A mostly helical surface that mixes acidic, amide and aliphatic side chains poses a chemical problem: a binder must cover nonpolar atoms while compensating the polar groups it takes out of water. Here that surface belongs to a bacterial target annotated as conserved domain protein, and the binder is an antibody Fv. All structures and binding effects below come from computation, not experiment.

Target sequence, possibly a single domain: MLLKDNQELQLIKNSIIEGMLDYIVNDDNPAYTKADVEEFDRILEEHLLALSKTENKNSAMKCVKMTVIKLNQLNQKAGEELIETDQREGICEYIIKAGVLLGFNNENEDITEEWREW

Starting Fv: VH: QVQLVQSGAEVKKPGASVKVSCKASGYDAEVFYISWVRQAPGQGIEWMGWIFAYNGDTNYAQKVQGRVTMTTDRSTSTAYMDLRSLRSDDTAVYYCARLFPVFGYRSDGHYSMDVWGQGTTVTVSS VL: DVVMTQSPLSLPVTLGQPASISCRSSQSLQRIFFGDGLNWFQQRPGQSPRRLIYKASNRDSGVPDRFSGSGSGTDFTLKISRVEAEDVGFYYCMQMLYAPHTFGGGTKVEIK

Numbering is sequential along each chain. Binder residues are marked VH or VL, and unmarked residues belong to the target. At the start, VH lies mainly along the helix from Q7 to V25, while CDR-L1 gathers around E93.

With VL A99P in CDR-L3, the modelled interface improves over the starting design. Alanine touches only Q7, whereas proline also reaches E8 and L11, although VH W50 loses L11. The ring probably helps by covering more of the helix and stiffening the loop. This design becomes the current lead.

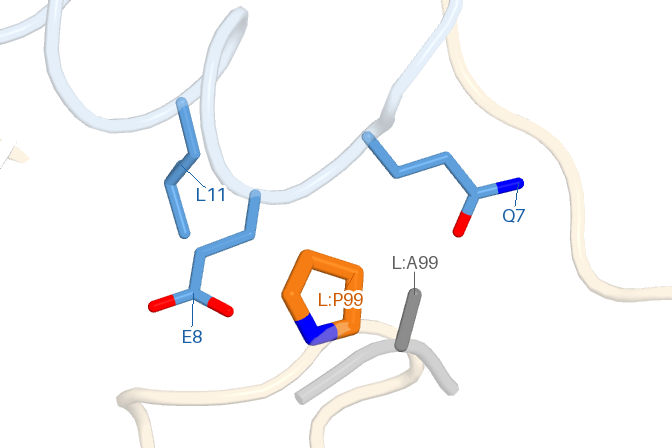
VL A99P beside Q7, E8 and L11, with the old side chain in gray, the new one in orange and target residues in blue. Throughout, dashed lines are the polar contacts of just the one model drawn; the text counts only contacts that most of the models share.

VH F103V, in CDR-H3, is predicted to be very harmful and is dropped. Phenylalanine rests against S15, but valine only grazes S15 and G90. VL F33 also loses its packing with E93, and VL F34 loses both I12 and its backbone hydrogen bond to E93, suggesting that the large ring helps seat CDR-L1.

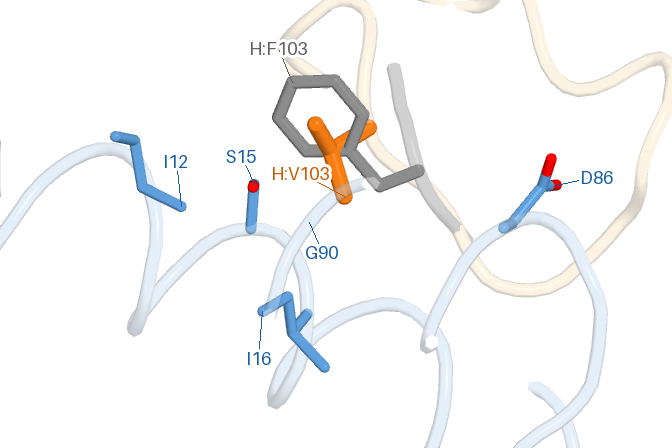
VH F103V near I12, S15, I16 and G90.

The CDR-H3 substitution VH F100Y leaves the modelled interface essentially as good as before. Contact with L11 and S15 gives way to contact with E18, apparently an even trade. The current lead keeps phenylalanine.

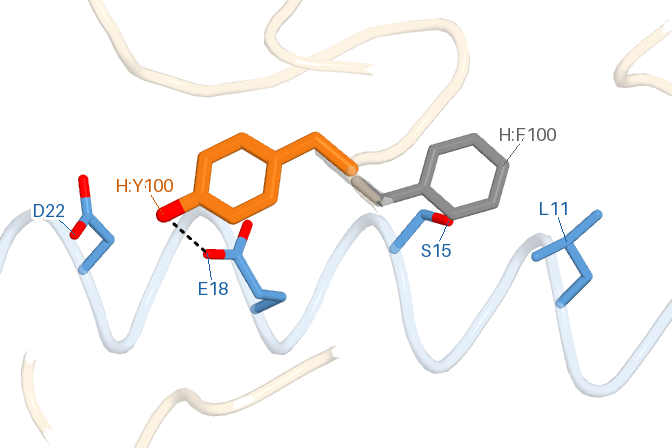
VH F100Y with L11, S15, E18 and D22.

VH F32Y, in CDR-H1, improves the modelled interface greatly. Phenylalanine has no persistent target contact, whereas tyrosine lies against E18 and D22 and hydrogen-bonds to D22 and N26. A hydroxyl can donate to a carboxylate and accept from an amide, which likely explains the gain. Nearby, VH V31 gains V25 and VH Y33 gains a backbone hydrogen bond to E18, while losses elsewhere include a salt bridge from VL R31 to E8. The substitution joins VL A99P in the current lead.

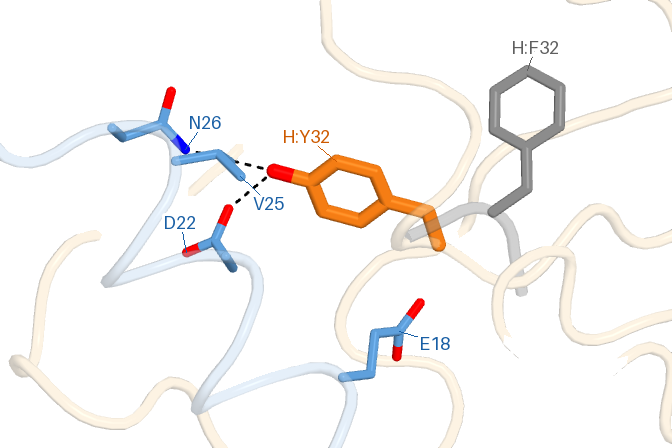
VH F32Y beside E18, D22, V25 and N26.

On reversing a CDR-L1 charge with VL R31E, the modelled interface deteriorates sharply. Arginine packs and forms a salt bridge with E93, while glutamate finds no lasting partner, plausibly because this acidic surface repels it. The Fv shifts, and VH Y32 and VH Y33 lose contacts with E18. Arginine stays.

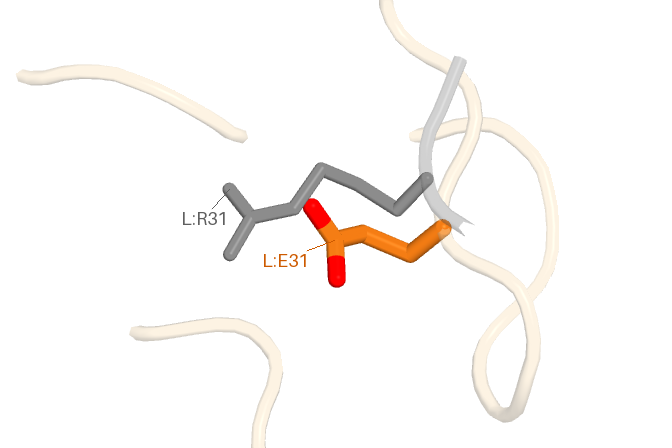
VL R31E, with the old binder laid onto the new pose and no target residue close enough to draw.

VL I32L is predicted to be harmless but no real help, so it is not carried forward. Isoleucine skims E93, E107 and N108, and leucine settles against N108. A new hydrogen bond from VH D57 to Q10 may be offset by VL R31 approaching the like-charged K97.

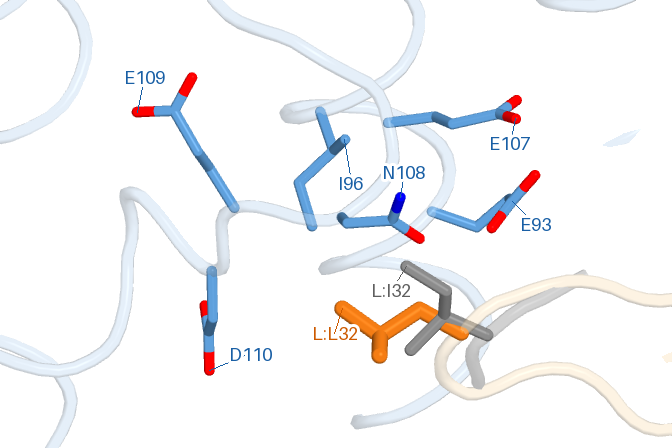
VL I32L near E93, E107, N108 and D110.

VH V31L makes the modelled interface deteriorate severely and is discarded. Valine sits against L21 and V25, a small hydrophobic patch. With leucine the Fv cannot be placed reliably, so there are no new contacts to interpret, though the longer side chain may simply not fit.

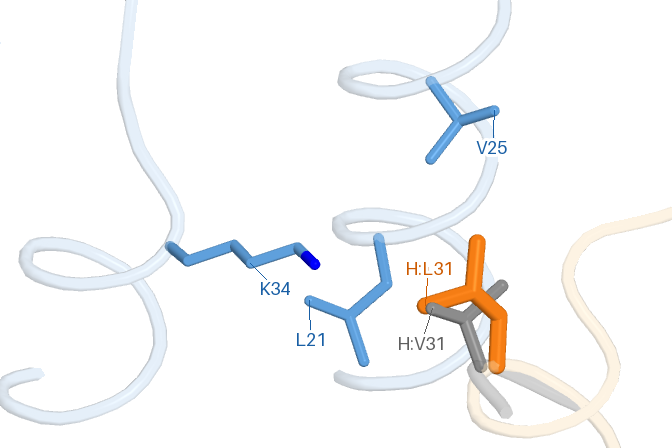
VH V31L with L21, V25 and K34.

In CDR-H3, VH V102K is predicted to be strongly harmful. Valine only brushes E18, whereas lysine forms a salt bridge with E93. However, the pose shifts, and VH E30 loses its salt bridge with K34, VH F100 its contact with G19, and VL F33 its packing with E93. The new ion pair seems not to repay this disruption, and valine is retained.

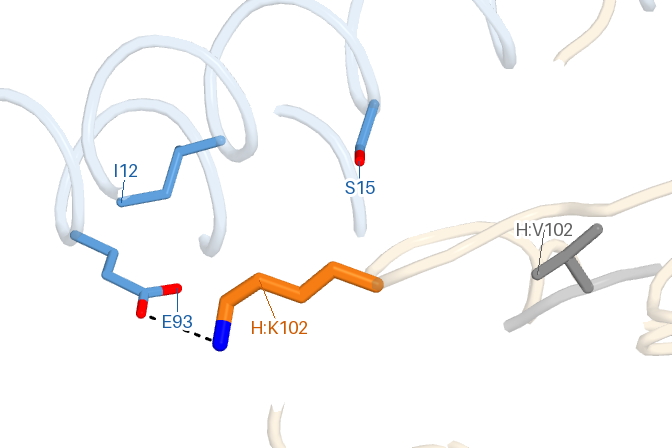
VH V102K near I12, S15 and E93, with the old binder laid onto the new pose.

With VL F33K, the modelled interface deteriorates greatly. Phenylalanine covers E89, C92, E93, I96 and D110, but lysine holds none of them steadily, and VH loses contacts with E18, G19 and N26. Despite the surrounding acids, this spot appears to need a broad nonpolar face more than a positive charge. The current lead stands.

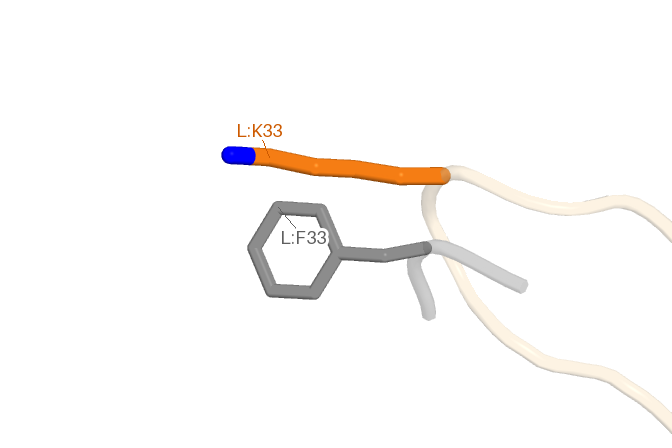
VL F33K, with the old binder superposed on the new pose and no target residue within drawing range.

The CDR-H2 substitution VH Y54V is predicted to be highly harmful and is not kept. Tyrosine lies across I17 and L21, while the valine design yields no dependable pose. A short branched side chain probably cannot span these neighbouring helical turns.

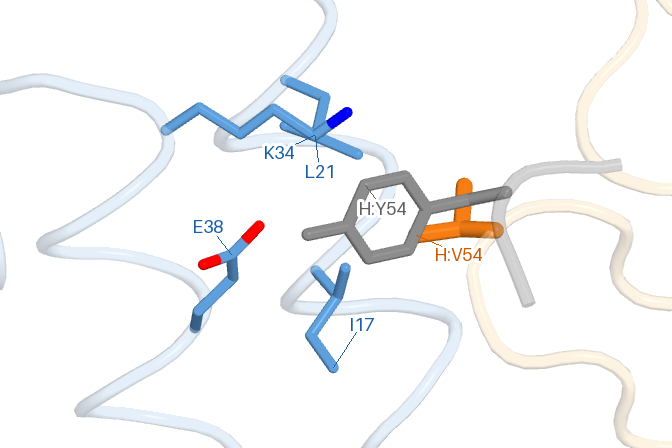
VH Y54V with I17, L21, K34 and E38.

VH F52S, in the same loop, causes a large deterioration of the modelled interface. Phenylalanine contacts N14, I17 and E18, and with serine the placement of the Fv becomes uncertain. Loss of the ring's packing surface is the likely cause, and the substitution is rejected.

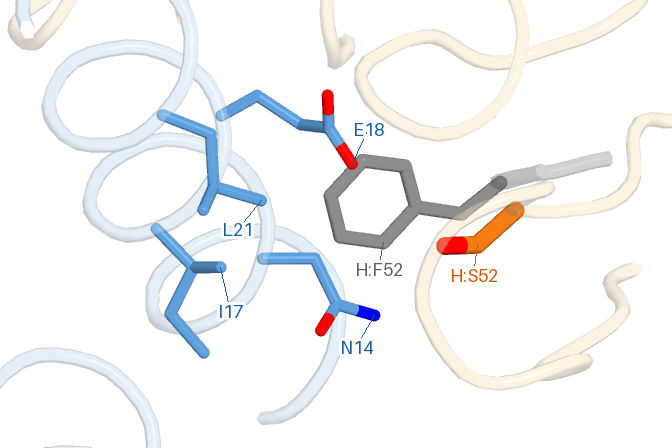
VH F52S beside N14, I17, E18 and L21.

In CDR-L3, VL Y98E is predicted to do substantial harm. Tyrosine leans on E8, whereas glutamate makes no stable contact, presumably because the two carboxylates repel. VL P99 also loses Q7, and VH F100 loses G19. Tyrosine remains.

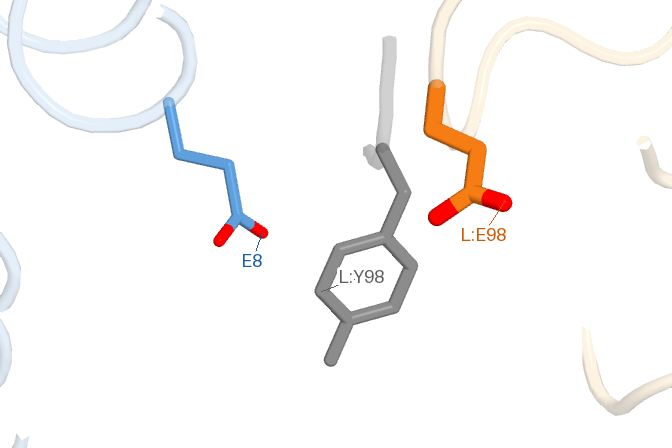
VL Y98E next to E8.

With VH F52L, the modelled interface deteriorates far below that of the current lead, which is kept. No trustworthy pose replaces the ring's contacts with N14, I17 and E18. Because leucine is also nonpolar, hydrophobicity alone appears insufficient here.

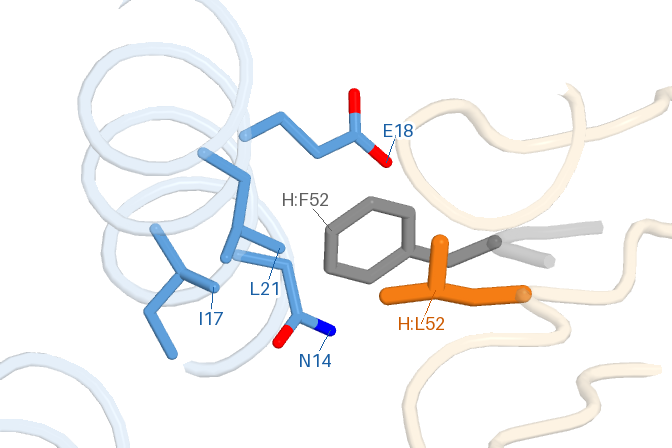
VH F52L near N14, I17, E18 and L21.

VH F52A is predicted to be very harmful as well and is set aside. Cutting the ring back to a methyl group again leaves the pose unresolved. Together, serine, leucine and alanine suggest that the surface formed by N14, I17 and E18 needs a large, flat partner.

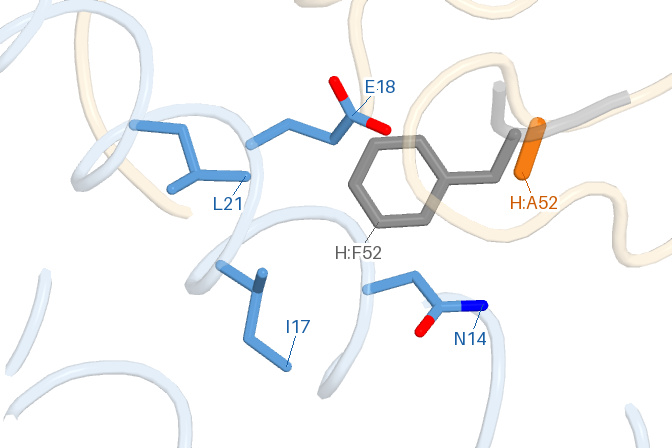
VH F52A with N14, I17, E18 and L21.

VH D28N, in CDR-H1, is predicted to be harmful, though less drastically. Both side chains touch V25. The salt bridge between VH E30 and K34 disappears, while CDR-H3 gains contacts with Y23, G90 and E93. These mixed changes do not clearly explain the result, although a less negative loop may attract K34 less. Aspartate is retained.

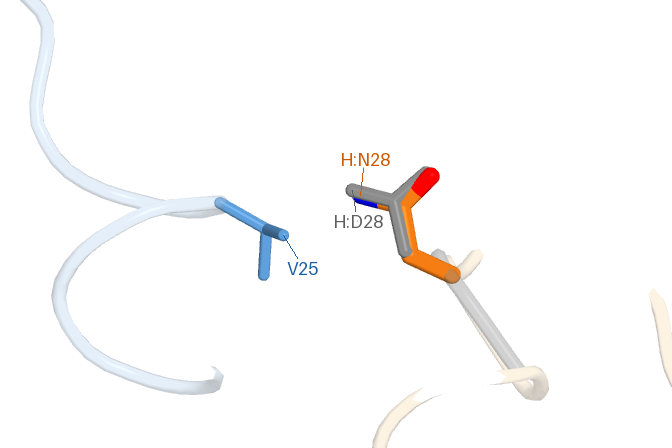
VH D28N beside V25.

With VH Y33F, the modelled interface improves, and the substitution is carried forward. Tyrosine packs against N14, whereas phenylalanine contacts L11, N14, S15 and E18 and keeps the backbone hydrogen bond to E18. Without a hydroxyl to accommodate, the ring probably sits more snugly on the helix. VH W50 also gains contact with Q10, and hydrogen bonds form from VH Y54 to E38 and from VH D57 to Q10.

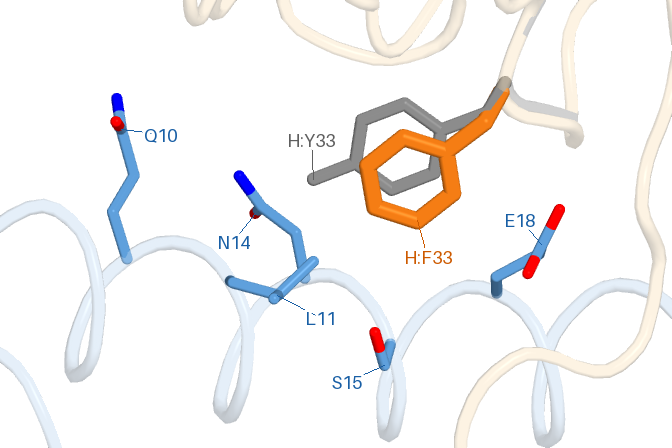
VH Y33F with Q10, L11, N14, S15 and E18.

The best design overall combines VH F32Y/Y33F with VL A99P. Its interface is confidently modelled and is predicted to be far better than the starting one.

Final Fv: VH: QVQLVQSGAEVKKPGASVKVSCKASGYDAEVYFISWVRQAPGQGIEWMGWIFAYNGDTNYAQKVQGRVTMTTDRSTSTAYMDLRSLRSDDTAVYYCARLFPVFGYRSDGHYSMDVWGQGTTVTVSS VL: DVVMTQSPLSLPVTLGQPASISCRSSQSLQRIFFGDGLNWFQQRPGQSPRRLIYKASNRDSGVPDRFSGSGSGTDFTLKISRVEAEDVGFYYCMQMLYPPHTFGGGTKVEIK

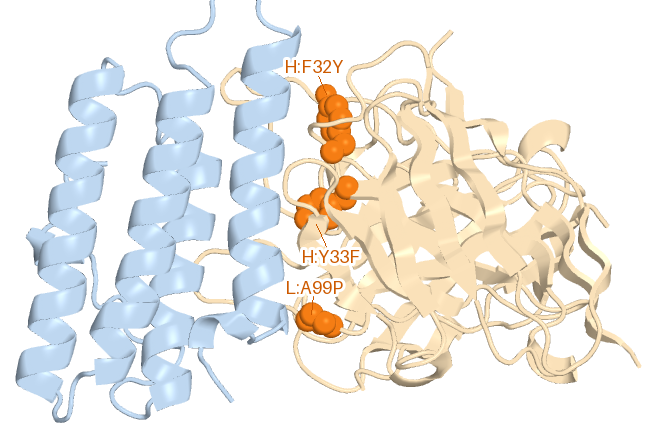
The whole final complex, with the target in pale blue, the binder in pale orange and side chains that differ from the start as orange spheres.

For this target, the predictions favor aromatic side chains along the helix from Q7 to N26: VH F33 and VH F52 around N14 and E18, VH Y54 over I17 and L21, VH F103 at S15, and VL Y98 at E8. A ring hydroxyl is favored at VH 32, where it reaches D22 and N26, makes little difference at VH 100, and is better omitted at VH 33. Compact nonpolar residues suit the two ends, with VL P99 by Q7 and L11 and VH V31 by L21 and V25. Around E93, the predictions favor the positive charge of VL R31 and the ring of VL F33, while VL 32 accepts either isoleucine or leucine.

The predictions disfavor replacing the rings at VH 52, VH 54 or VH 103 with smaller side chains, lengthening VH V31, neutralizing VH D28, or placing acids at VL 31 or VL 98. Nor does the target's acidity make added positive charge a dependable gain, since lysine is predicted to be very harmful at both VL 33 and VH 102, even where it forms a salt bridge.